The starting design is a 76-residue helical minibinder against the Nudix hydrolase domain of NudC, the NAD-capped RNA hydrolase of Escherichia coli.

Target sequence: PQIAPCIIVAIRRDDSILLAQHTRHRNGVHTVLAGFVEVGETLEQAVAREVMEESGIKVKNLRYVTSQPWPFPQSLMTAFMAEYDSGDIVIDPKELLEANWYRYDDLPLLPPPGTVARRLIEDT

Starting binder sequence: DEEKDFLEAFSTRSFLRHMRRLMKYFVKQGDIEGLKQALRFLRMFKEIVEDNEEERREVEEVIREVERALRELERQ

The two are predicted to dock like this:
């Protein structure tokens, strides 16, 4: 009966969105960032930590978009939009092949329709 | 299918950190079924990262940790 919160966040800068390709996505799929909330964190703190850990950047102006429960681990996924604030992209090559700003008129291969990740990317 | 899509959103670091905490919680509670369920999801994630040797090894390490914990609880 424990529900573990997690976050998923899309980050915008001007007419672009930050997308990352995990090493496991050899087909070229690019997605947004996600992670589990750690003990003692607010959702906003988890977003900031996860974004810094995965991409090296800072964000501002978080906006809650939606949430979705998942059966296991019993989780509540909370989805946010955020704005770029500062920093240069620095990735962990063990986990990501690349991360970059993609213009909305020139997006790479995306996650399947219906996923929360896809909804965030398509949210204008 | 939906479970894999959900798991694919997470970095291996974030997922494994969470799974280790969940393992510790289940051990403290004596929750054998929780540990078995955790193994199911770890094995699913191992399939997701199968082509990345470093990530595969990290997931396998956590699987071994959970398997040890499960054996210890079953012995009690």
């Amino acid at each position: 009966p424990q529900i573990a919160p997690c976050i998923i966040v899309a980050i915008r800068r001007d007419d672009s969105i930050l997308l990352a390709q995990h090493t496991r996505h050899r087909n070229g799929v690019h997605t947004v960032l996600a992670g589990f909330v750690e003990v003692g964190e607010t959702l906003e703190q988890a977003v900031a930590r996860e974004v810094m850990e995965e991409s090296g950047i800072k964000v501002k102006n978080l906006r809650y978009v939606t949430s979705q429960p998942w059966p296991f681990p019993q989780s509540l996924m909370t989805a946010f939009m955020a704005e770029y604030d500062s920093g240069d992209i620095v990735i962990d090559p063990k986990e990501l092949l690349e991360a970059n700003w993609y213009r909305y008129d020139d997006l790479p291969l995306l996650p399947p329709p219906g996923t929360v990740a896809r909804r965030l990317i398509e949210d204008t | 299918d939906e479970e894999k899509d959900f798991l694919e959103a997470f970095s291996t670091r974030s997922f494994l950190r969470h799974m280790r905490r969940l393992m510790k919680y289940f051990v403290k509670q004596g929750d054998i079924e929780g540990l078995k369920q955790a193994l199911r999801f770890l094995r699913m994630f191992k399939e997701i990262v199968e082509d990345n040797e470093e990530e595969r090894r990290e997931v396998e390490e956590v699987i071994r940790e959970v398997e040890r914990a499960l054996r210890e609880l079953e012995r009690q």

Binder F6 and F10 rest on a largely hydrophobic strand surface that includes target C6, F36, W70 and M77. From helix 2, binder R13 pairs with target E53, D92 and E95, and binder R17 with target E38 and E53. Helix 3 lays Q37 and F41 against F72 in a target loop. All structures and binding changes here are a prediction model's estimates, not measurements.

## Variant 1

With A to W at position 9, R to K at 13 and I to W at 48 in place, the target is predicted to be engaged worse than by the starting design, which remains the incumbent. In helix 1, W9 reaches target H25, V29, T31, P111 and P112, while binder W48 only grazes target R24. Binder K13 keeps the salt bridge to target D92 but loses those to E53 and E95. Lysine may be unable to span these acids as arginine does, though either tryptophan could share the blame.

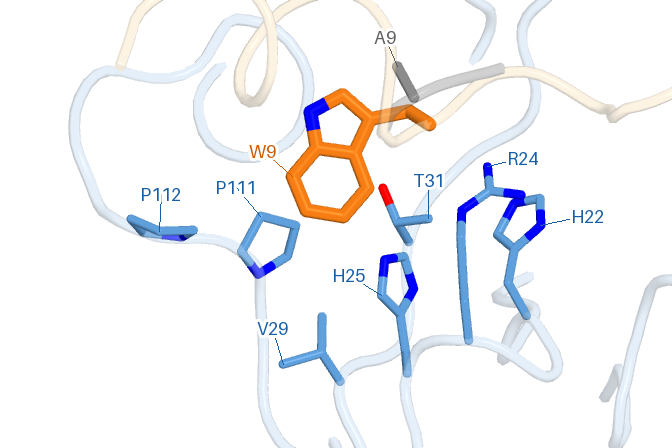
A to W at position 9 near target H25, V29, T31, P111 and P112, with the old side chain gray, the new one orange and target residues blue. These views use one predicted model apiece and draw its polar contacts as dashes; the text goes by what most predictions agree on, which may be fewer bonds.

## Variant 2

Bottom line on Q to M at position 37 and F to Y at 41: predicted binding is about the same. Both helix 3 positions lie against target F72 before and after, so the new side chains seem to do the same job. The incumbent stays.

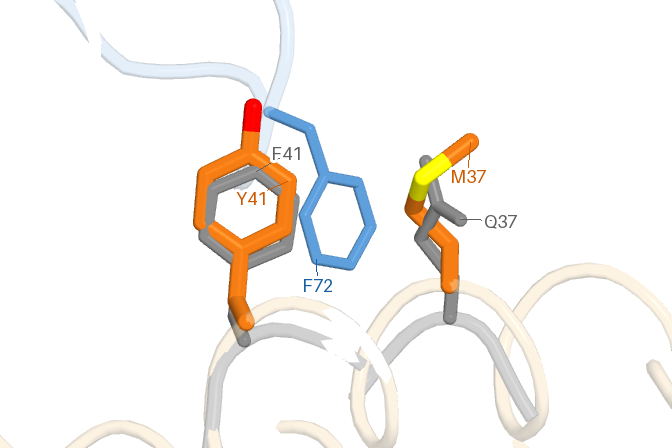
Q to M at position 37 and F to Y at 41, beside target F72.

## Variant 3

When R to K at position 21 is applied, modelled binding should persist essentially unchanged. Lysine preserves the salt bridge from helix 2 to target E38, suggesting that either positive side chain serves this single partner. The mutation is not kept.

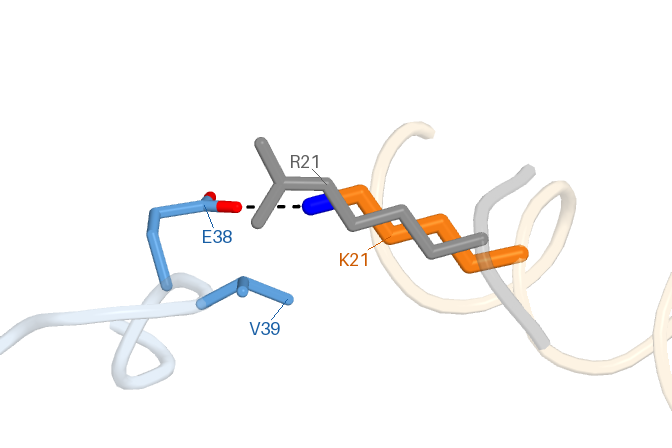
R to K at position 21, with target E38 and V39.

## Variant 4

Note: combining H to F at position 18, Q to M at 37 and F to Y at 41 is expected to strengthen the complex. The latter two made little difference in variant 2, which points to F18 in helix 2. It retains histidine's contacts with target F36 and P73 and adds target A4, and a nonpolar ring plausibly suits this hydrophobic patch better. All three mutations enter the new incumbent.

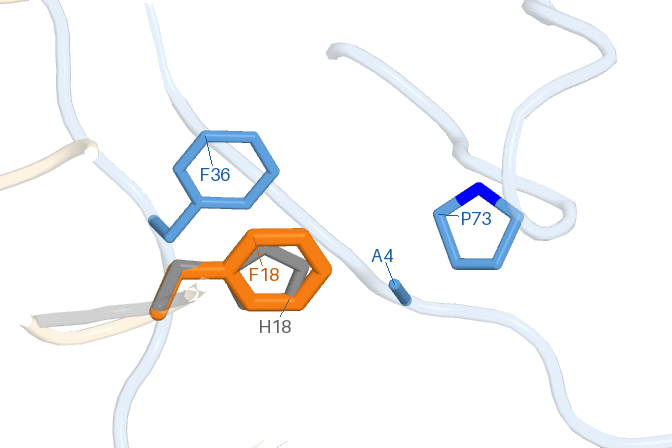
H to F at position 18, with target A4, F36 and P73.

## Variant 5

By the model's reckoning, the variant with E to L at position 8 and R to H at both 13 and 17 is a weaker binder than the incumbent. Binder position 8 loses its backbone hydrogen bond to target R24. The histidines still touch the target, but the salt bridges to its E38, E50, E53 and D92 vanish. Short and mostly neutral, histidine is probably a poor match for this acidic surface, although no mutation is isolated. None is retained.

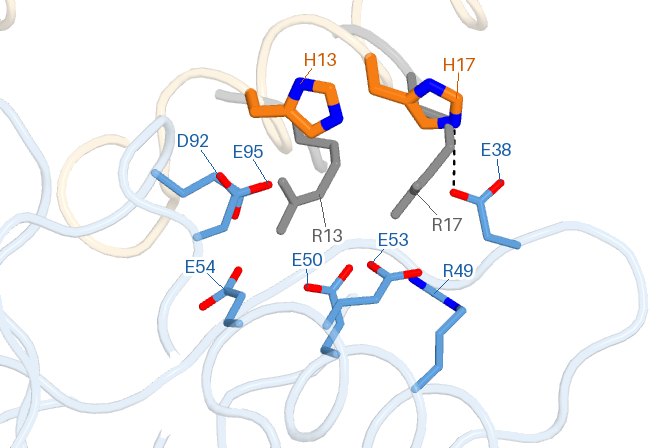
R to H at positions 13 and 17, with target E38, E50, E53, D92 and E95.

## Variant 6

With S to I at position 14 in place, the target is predicted to be engaged slightly better than by the incumbent. This helix 2 serine hydrogen-bonds to target E50 and the backbone of target F36, whereas isoleucine leans on target F36 and E54. The added nonpolar contact appears to narrowly outweigh the lost bonds. I14 joins the incumbent.

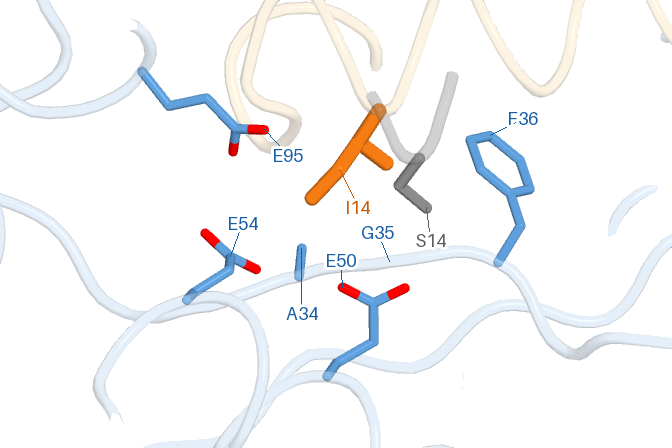
S to I at position 14, with target F36, E50 and E54.

## Variant 7

Bottom line on A to Q at position 9, I back to S at 14 and E to Q at 55: computed binding is largely unaffected. Binder Q9 settles against target I8 and M77, and binder S14 recovers its hydrogen bonds. In helix 4, Q55 trades a hydrogen bond to target T23 for bonds to target E95 and the K94 backbone. Small gains may offset the loss of isoleucine. The incumbent stands, keeping I14.

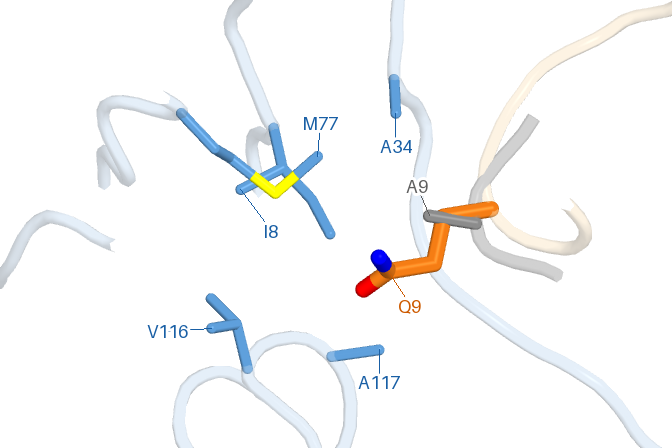
A to Q at position 9, with target I8, A34 and M77.

## Variant 8

When F to Y at position 26 is applied, predicted binding should hold about level. The helix 2 phenylalanine rests on target F72, while tyrosine only skims target F72 and P73. The looser contact apparently costs little, and the incumbent keeps F26.

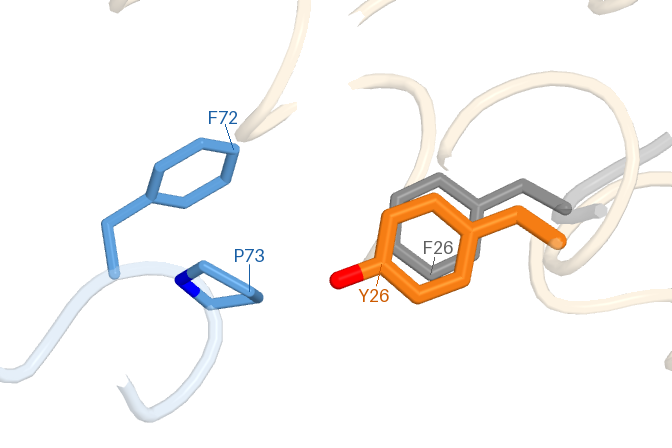
F to Y at position 26, beside target F72 and P73.

## Variant 9

Note: D to E at both positions 5 and 51 is expected to weaken the complex. In helix 1, E5 still meets target T115, and binder loop position 51 loses only a glancing contact with target R26. Elsewhere, binder E2 leaves target W70 and binder S11 loses its hydrogen bond to target E95, but other contacts form. These shifts do not clearly explain the decline. Both aspartates stay.

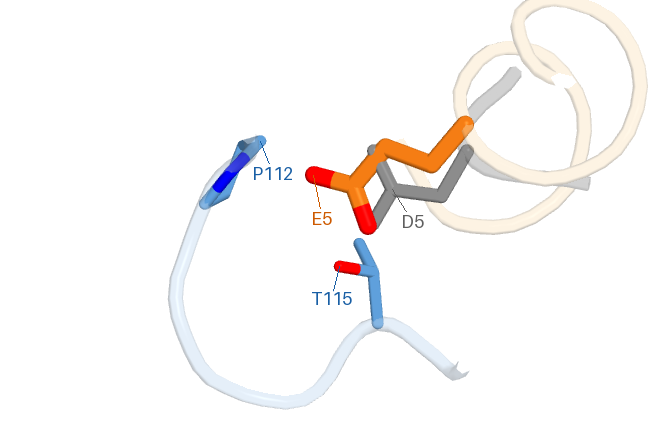
D to E at position 5, with target P112 and T115.

## Variant 10

By the model's reckoning, F to Y at position 18 with A to M at 38 makes a weaker binder than the incumbent. Binder Y18 holds target F36 and P73 but loses A4. In helix 3, M38 comes to rest on target F72, while binder F26 loses that contact. A hydroxyl may be unwelcome in the nonpolar patch, or methionine may crowd the target loop. Neither mutation is carried forward.

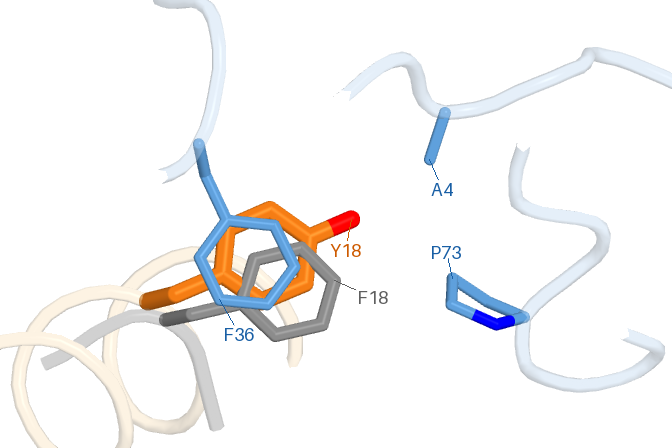
F to Y at position 18, with target A4, F36 and P73.

## Variant 11

With E to R at position 2 and A to S at 38 in place, modelled engagement of the target roughly matches the incumbent's. Binder position 2 lies along target W70 with either charge, suggesting that the contact relies on the side chain's carbon stem. Binder S38, like alanine, just brushes target F72. The incumbent is unchanged.

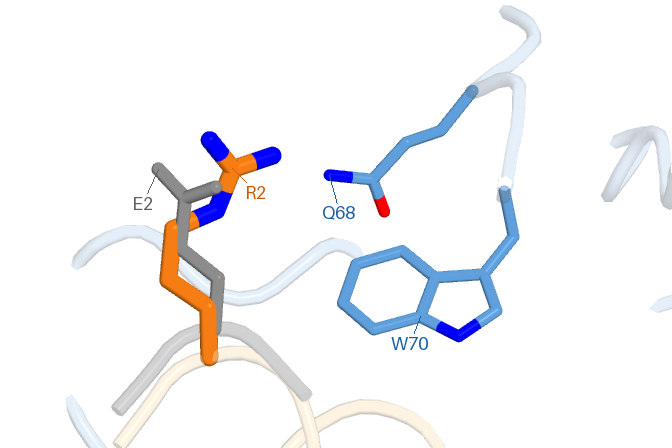
E to R at position 2, with target Q68 and W70.

## Variant 12

Bottom line on E to N at position 8, M to A at 19 and E to D at 55: little change in predicted binding. Binder N8 gives up the salt bridge to target R24 but hydrogen-bonds to both R24 and H25. The shorter binder A19 no longer reaches target F72, and binder D55 loses the hydrogen bond to target T23. These contacts seem dispensable, unless gains elsewhere compensate. The incumbent stays.

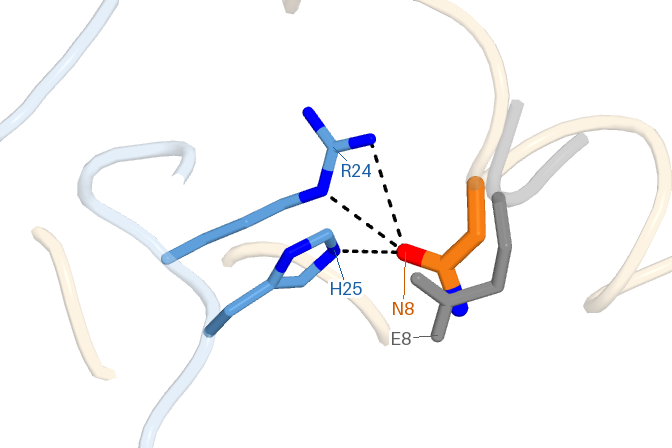
E to N at position 8, with target R24 and H25.

## Variant 13

When Y to M at position 41 is applied, modelled binding should weaken slightly. Methionine still meets target F72, but binder M19 loses its contact there and binder I14 leaves target F36. Since phenylalanine and tyrosine fared alike in variant 2, an aromatic ring may support this region a little better than a flexible chain. Y41 is retained.

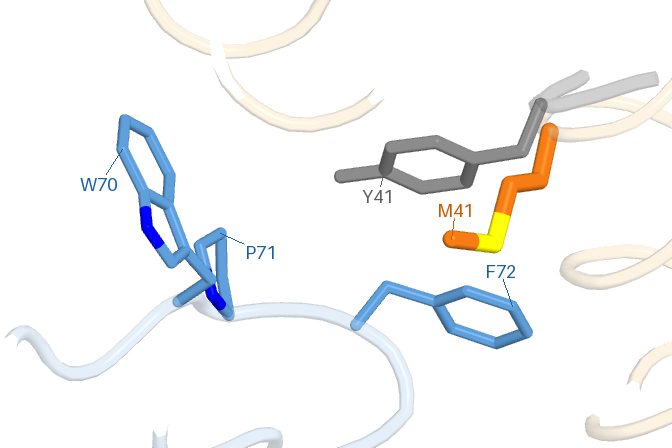
Y to M at position 41, with target W70, P71 and F72.

## Variant 14

Note: I to M at position 48 with E to R at 58 is expected to strengthen the complex. Binder position 48 makes only marginal contact with target R24 either way. In helix 4, E58 has no stable target partner, whereas R58 forms a salt bridge with target E95. Binder F45 also gains contact with target R24. The charge reversal beside an acidic loop is the likelier cause, though it is not tested alone. Both mutations are adopted.

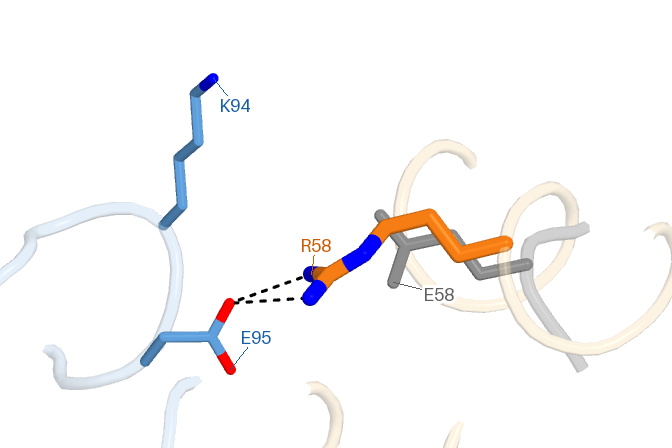
E to R at position 58, with target K94 and E95.

## The resulting design

Variant 14 is the best overall, carrying I14, F18, M37, Y41, M48 and R58. It is predicted to bind far better than the start, with moderate confidence in the modelled interface.

Final binder sequence: DEEKDFLEAFSTRIFLRFMRRLMKYFVKQGDIEGLKMALRYLRMFKEMVEDNEEERRRVEEVIREVERALRELERQ

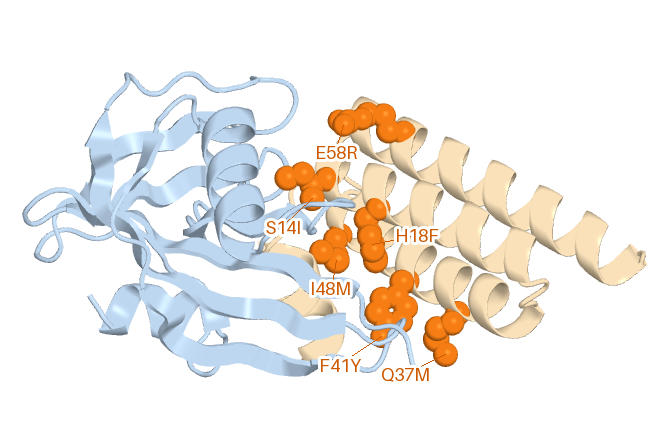
The whole final complex, with the target pale blue, the binder pale orange and side chains that differ from the start as orange spheres.

## What this target wants

The predictions favor nonpolar side chains around target F36: phenylalanine at binder position 18 and, more modestly, isoleucine at 14. An aromatic ring at binder position 41 is slightly preferred against target F72. Binder F6 and F10 cover the target's strands, though neither is varied.

Facing target E50, E53, D92 and E95, the favored design has arginines at 13, 17 and 58, and it keeps a hydrogen-bonding side chain at 8 for target R24 and H25. That evidence comes entirely from combined mutations. With the same caveat, the predictions argue against lysine or histidine at binder position 13, histidine at 17, leucine at 8, tryptophans at 9 and 48, tyrosine at 18 alongside methionine at 38, and lengthening the aspartates at 5 and 51.